# Fitting an antibody to the NO VEIN C-terminal domain

How do you grip a surface where oily side chains sit among charged ones? Covering a leucine is usually favorable, but covering a charge strips away water that the binder must replace with a suitable partner. That is the problem posed by this site on a bacterial protein containing a NO VEIN C-terminal domain. All structures and binding outcomes here come from computation, and none has been measured.

Target: MSYLFLSCTEEKQSKNNQKLGDRGEMLVMELEKSRLSNAGKSALVDKIERVSLKSDAYGYDIVSFDEDGKERYIEVKATQSKPGATNFFFTENELQTAQKHQNYYIYIVYEITTDKPKVWAIKNPFNPQNENVVKQPIKYRVTINA

Starting antibody Fv: VH: QVQLQESGPGLVKPSETLSLTCTVSGFSISDYLLHWVRQAPGKGLEWLGVIRVGEFTKYNTPFTSRLTISVDTSKNQFSLKLSSVTAADTAVYYCARGLISDGAHWGQGTLVTVSS VL: EIVLTQSPDFQSVTPKEKVTITCRASQSVSFFLHWYQQKPDQSPKLLIKHADELLSGIPSRFSGSGSGTDFTLTINSLEAEDAATYYCQQNEFLQVTFGQGTKLEIK

Numbering is sequential along each chain, without an antibody scheme. Antibody residues are marked heavy or light, and all others belong to the target. Each round is compared with the parent sequence, the best design so far.

## The heavy-chain loops

Round 1: What happens with heavy E55L and heavy I100E?

Result: Predicted affinity is far higher, and this becomes the parent sequence. In CDR-H2, heavy Glu55 touches Leu31 and hydrogen-bonds to Ser34 through its backbone, whereas heavy Leu55 lies against Leu31 and Val119. In CDR-H3, heavy Glu100 keeps the isoleucine's contacts with Thr114 and Asp115, despite sharing the aspartate's charge. Matching leucine to a hydrophobic patch plausibly explains the gain, though neither mutation is tested alone.

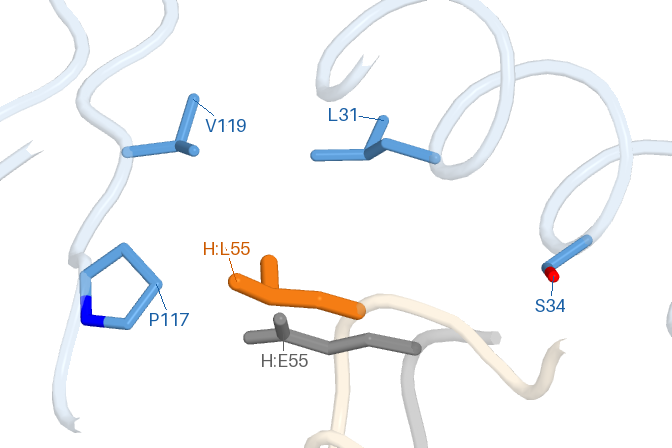
Heavy E55L near Leu31, Ser34, Pro117 and Val119, with the old side chain gray, the new one orange and target residues blue. Dashes in these pictures mark polar contacts in a single prediction; only those that persist from model to model count as bonds in the text.

Round 2: How do heavy L33I and light S28W fare?

Result: The pair ranks worse. Heavy Ile33 preserves the leucine's contacts with Asp115 and Pro117, and light Trp28 reaches Lys15 and Asn16 where serine only grazes Lys19. However, the salt bridge from heavy Arg97 to Asp115 disappears, which may outweigh the additions.

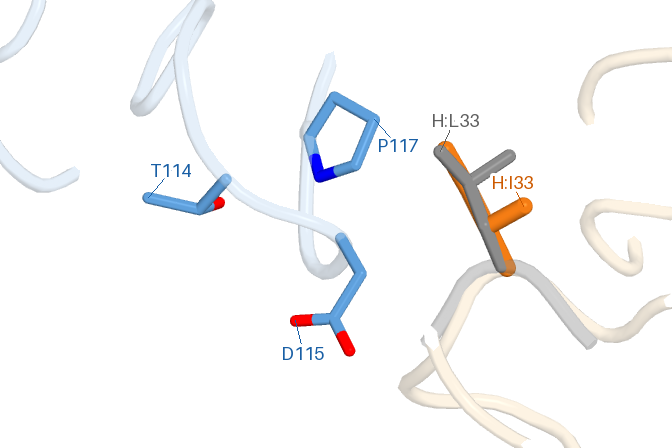
Heavy L33I beside Thr114, Asp115 and Pro117.

Round 3: What about shortening two acids, with heavy E100D and light E92D?

Result: This is expected to reduce affinity. Heavy Asp100 loosens its contact with Thr114 and Asp115. Light Asp92 touches Met26 but gives up the glutamate's salt bridge to Lys19 and backbone hydrogen bond to Arg23. Shorter reach may be the cost.

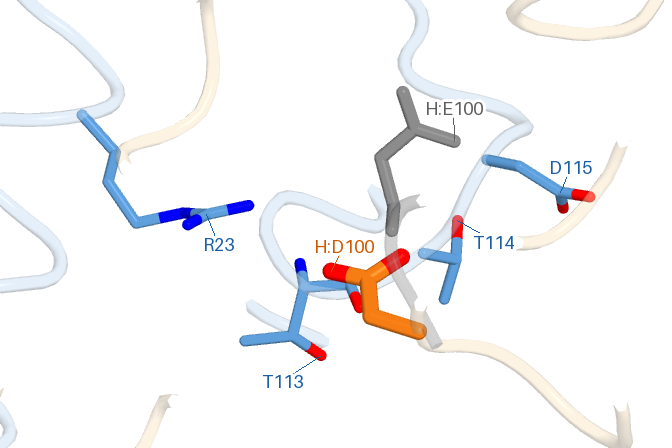
Heavy E100D with Arg23, Thr113, Thr114 and Asp115.

Round 4: What follows from heavy Y32D and heavy L55F?

Result: The variant ranks far worse. It cannot be placed reliably on the target, so its contacts are unknown. Heavy Tyr32 normally rests against Asp115 and Lys116, where an acid could be repelled by the aspartate. Phenylalanine might also crowd the space that heavy Leu55 occupies beside Leu31 and Val119.

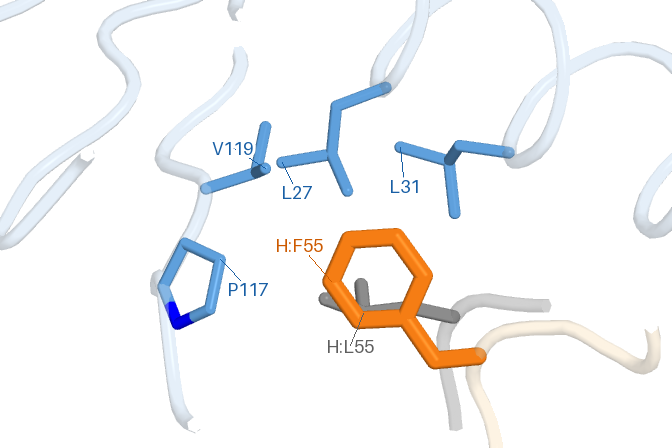
Heavy L55F with Leu27, Leu31, Pro117 and Val119.

## Around CDR-H3

Round 5: How does the site respond to heavy E100H and heavy D102R?

Result: Predicted affinity is lower. Heavy His100 trades contact with Thr114 and Asp115 for a hydrogen bond to the Thr113 backbone. Heavy position 102 has no stable partner before or after. Loss of the salt bridge between heavy Arg97 and Asp115 is again a possible cause.

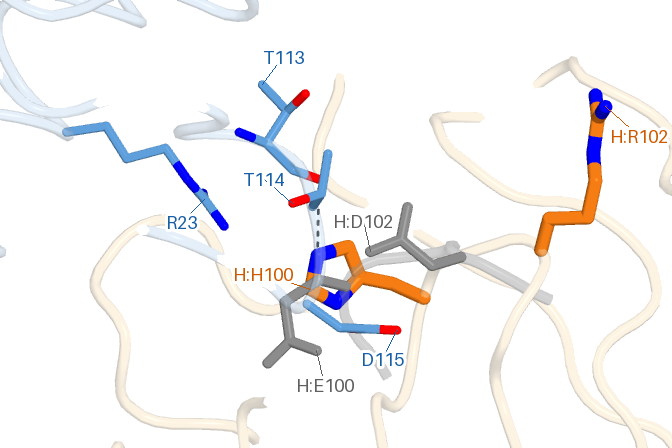
Heavy E100H and D102R with Arg23, Thr113, Thr114 and Asp115.

Round 6: What do heavy E100S and light F93L do?

Result: Predicted affinity is about the same, and the parent sequence stays. Heavy Ser100 replaces the glutamate's packing with a backbone hydrogen bond to Asp115. Light Leu93 keeps the phenylalanine's contact with Met26 and adds Asp22.

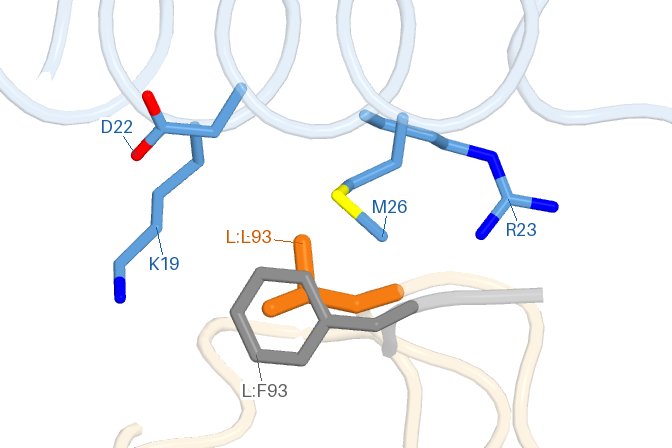
Light F93L near Lys19, Asp22, Arg23 and Met26.

Round 7: And heavy E100S with light F93G?

Result: The ranking is essentially unchanged, so neither is kept. Heavy Ser100 now only brushes Asp115, and light Gly93 retains little contact with Met26. A large side chain seems dispensable at both positions in this background.

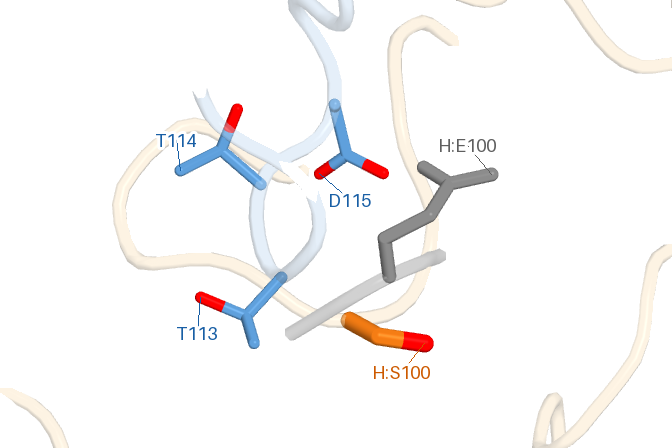
Heavy E100S beside Thr113, Thr114 and Asp115.

Round 8: Where do heavy T57K and heavy E100D land?

Result: They rank worse. Heavy Lys57 loses the threonine's backbone hydrogen bond to Ser34, while heavy Asp100 keeps Asp115 but lets go of Thr114. Either loss could contribute.

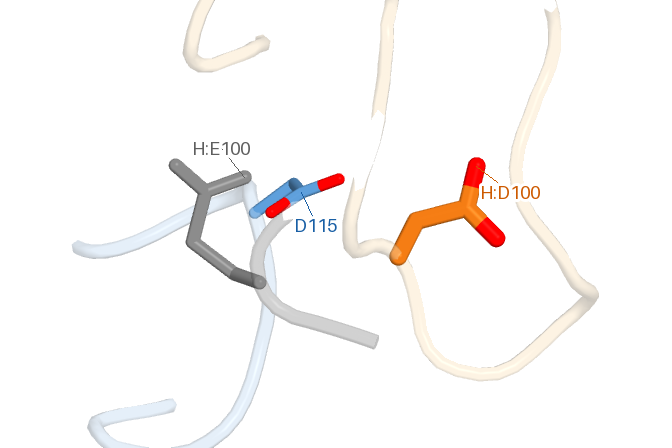
Heavy E100D beside Asp115, with the old binder overlaid on the new pose.

Round 9: What is the effect of heavy L33H and heavy R97Y?

Result: They are expected to hurt badly. No dependable binding arrangement emerges. In the parent sequence, heavy Leu33 contacts Asp115 and Pro117 while heavy Arg97 pairs with the aspartate's charge, so the mutations probably disturb two holds on the same target loop.

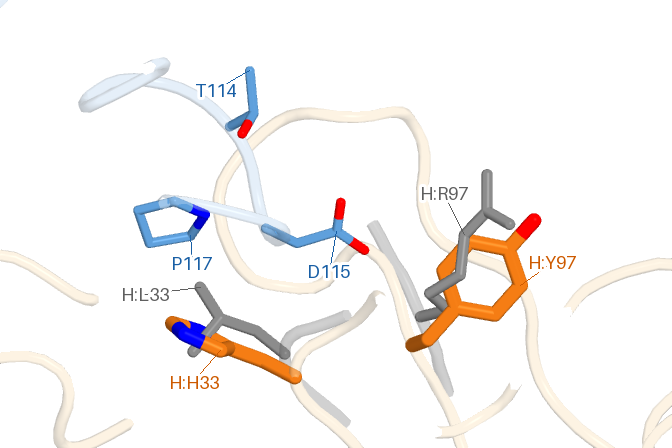
Heavy L33H and R97Y with Thr114, Asp115 and Pro117.

Round 10: How about heavy E100K with heavy D102A?

Result: Affinity is predicted to fall. Heavy Lys100 leaves Thr114 and Asp115 to hydrogen-bond with the Ile112 backbone, bringing its charge near Arg23, where repulsion is plausible. Heavy Ala102, like the aspartate it replaces, makes no lasting contact.

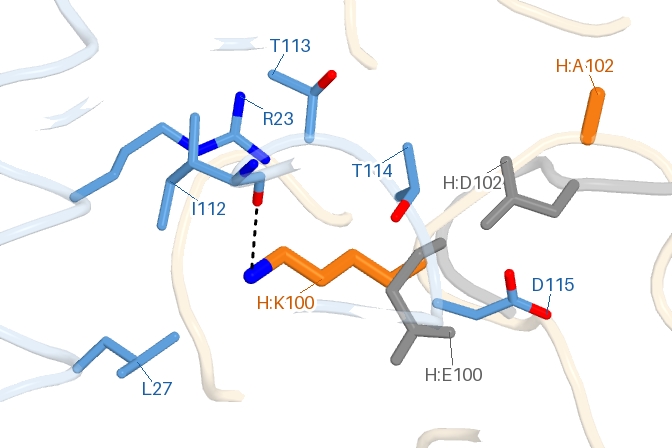
Heavy E100K and D102A with Arg23, Ile112, Thr114 and Asp115.

## The target's helix and neighboring loop

Round 11: What comes of light N91D and light L94F?

Result: The pair is expected to enhance affinity, and both mutations join the parent sequence. In CDR-L3, light Asp91 keeps the backbone hydrogen bond to Arg23 and adds a salt bridge to it. Light Phe94 retains the leucine's contact with Leu27 and also covers Arg23. An acid and an aromatic ring both suit arginine's flat, charged tip, so either or both may be responsible.

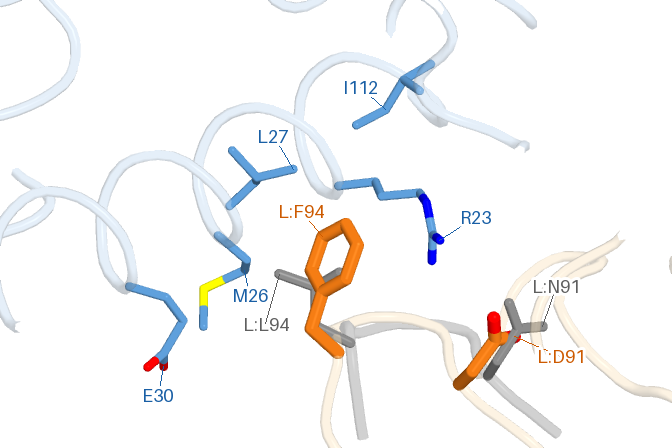
Light N91D and L94F with Arg23, Met26, Leu27, Glu30 and Ile112.

Round 12: How do heavy D31N and heavy L33V compare?

Result: They rank far worse. Heavy position 31 stays at the fringe of the interface, and heavy Val33 keeps the leucine's contacts with Asp115 and Pro117. Heavy Thr57 loses its bond to Ser34, but the contacts do not explain so large a drop.

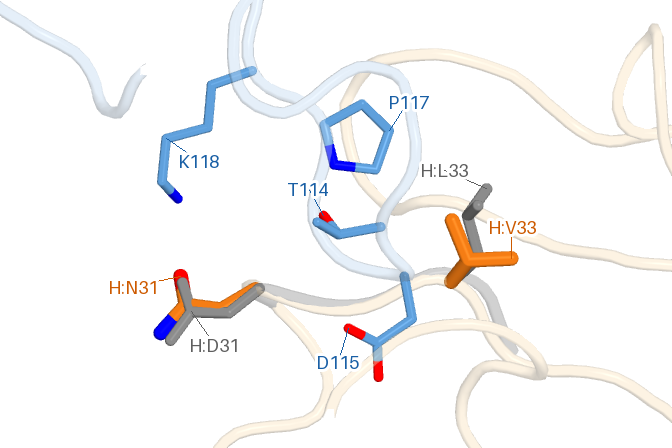
Heavy D31N and L33V near Thr114, Asp115, Pro117 and Lys118.

Round 13: What happens with light F93N and light F94E?

Result: Predicted affinity is much lower. The complex has no trustworthy pose. The parent sequence's two rings cover Asp22, Arg23, Met26 and Leu27, and polar replacements probably suit the oily part poorly. The earlier tolerance of glycine at light position 93 points toward light F94E, without isolating it.

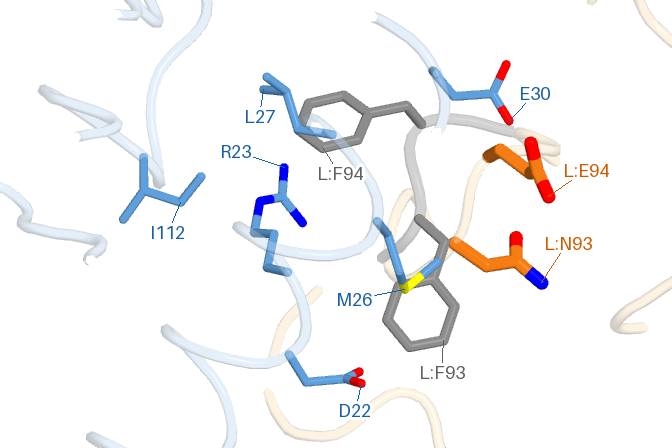
Light F93N and F94E with Asp22, Arg23, Met26 and Leu27.

Round 14: What about heavy R97I and heavy S101D?

Result: This combination is expected to hurt. Heavy Ile97 cannot form the arginine's salt bridge to Asp115, and heavy Asp101 loses the serine's faint contacts with Thr113 and Asp115. New hydrogen bonds elsewhere apparently do not compensate.

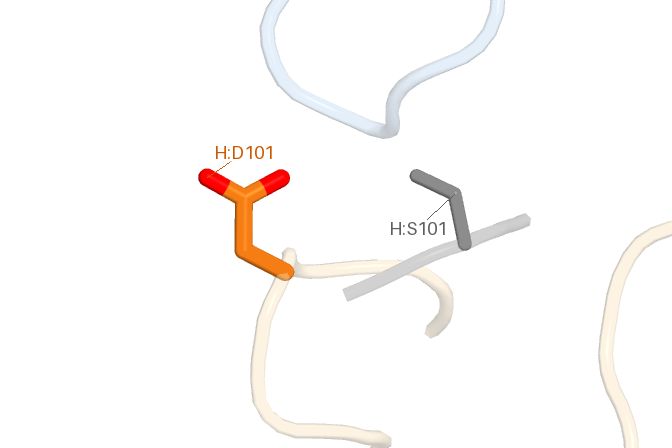
Heavy S101D, with the old binder overlaid on the new pose and no target residue close enough to draw.

Round 15: How do heavy R52S and light S30Y perform?

Result: The design ranks worse. Light Tyr30 settles against Lys19 and hydrogen-bonds to Asp22, where serine hardly engages. But heavy Ser52 loses the arginine's hydrogen bond to the Pro117 backbone, which may matter more than removing a positive charge near Lys118.

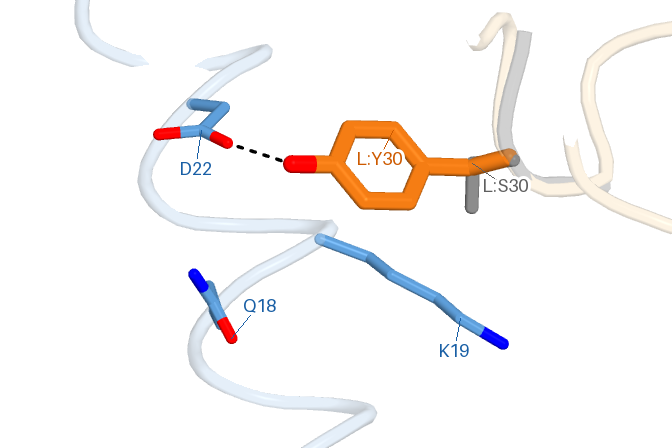
Light S30Y beside Gln18, Lys19 and Asp22.

Round 16: What do heavy R97H and light E92D bring?

Result: They are expected to reduce affinity sharply. Heavy His97 offers Asp115 a hydrogen bond in place of a salt bridge, and light Asp92 loses the backbone bond to Arg23. Heavy Leu33 and heavy Leu55 also slip from Pro117 and Val119, respectively, suggesting a wider loosening.

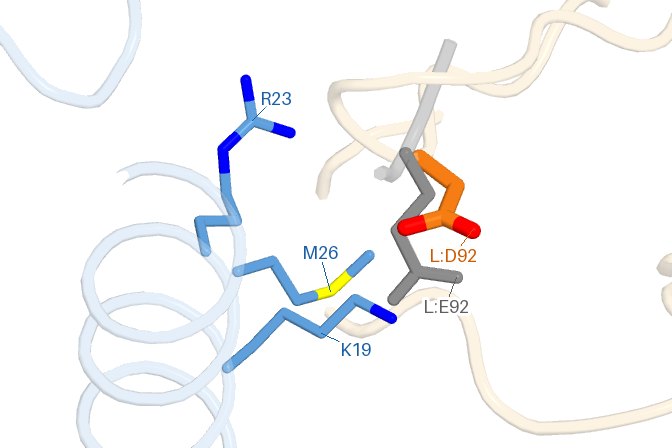
Light E92D with Lys19, Arg23 and Met26.

## The whole interface

The best design comes from round 11 and ranks far better than the start. It carries heavy E55L, heavy I100E, light N91D and light L94F, and its interface is predicted with confidence.

Final sequence: VH: QVQLQESGPGLVKPSETLSLTCTVSGFSISDYLLHWVRQAPGKGLEWLGVIRVGLFTKYNTPFTSRLTISVDTSKNQFSLKLSSVTAADTAVYYCARGLESDGAHWGQGTLVTVSS VL: EIVLTQSPDFQSVTPKEKVTITCRASQSVSFFLHWYQQKPDQSPKLLIKHADELLSGIPSRFSGSGSGTDFTLTINSLEAEDAATYYCQQDEFFQVTFGQGTKLEIK

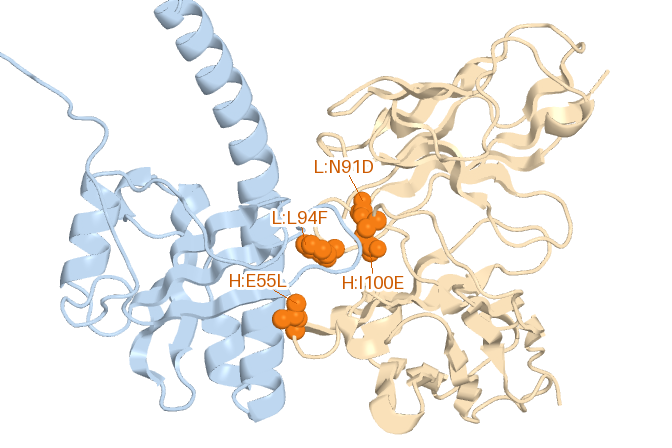
The final complex, with the target pale blue, the antibody pale orange and side chains that differ from the start as orange spheres.

Because the mutations come in pairs, individual preferences remain inferences. At the target loop, the predictions favor heavy Arg97 opposite Asp115: every variant that replaces it or loses its salt bridge ranks worse. They also favor keeping heavy Tyr32 and heavy Leu33 for packing, and heavy Arg52 for its hydrogen bond to the Pro117 backbone.

Along the helix, they favor a medium hydrophobic residue, heavy Leu55, between Leu31 and nearby Val119, with heavy Thr57 retained beside Ser34. Around Arg23, they prefer acidic light Asp91, the longer acid at light Glu92, and aromatic light Phe94, which also covers Leu27. Heavy Phe56 and heavy Lys58 contact Glu30 but are never varied.

Heavy position 100 appears to tolerate serine, and light position 93 smaller side chains. The predictions argue against combinations that put aspartate, histidine or lysine at heavy position 100, make both CDR-L3 phenylalanines polar, or gain contacts at the rim while giving up those to Asp115 and Pro117.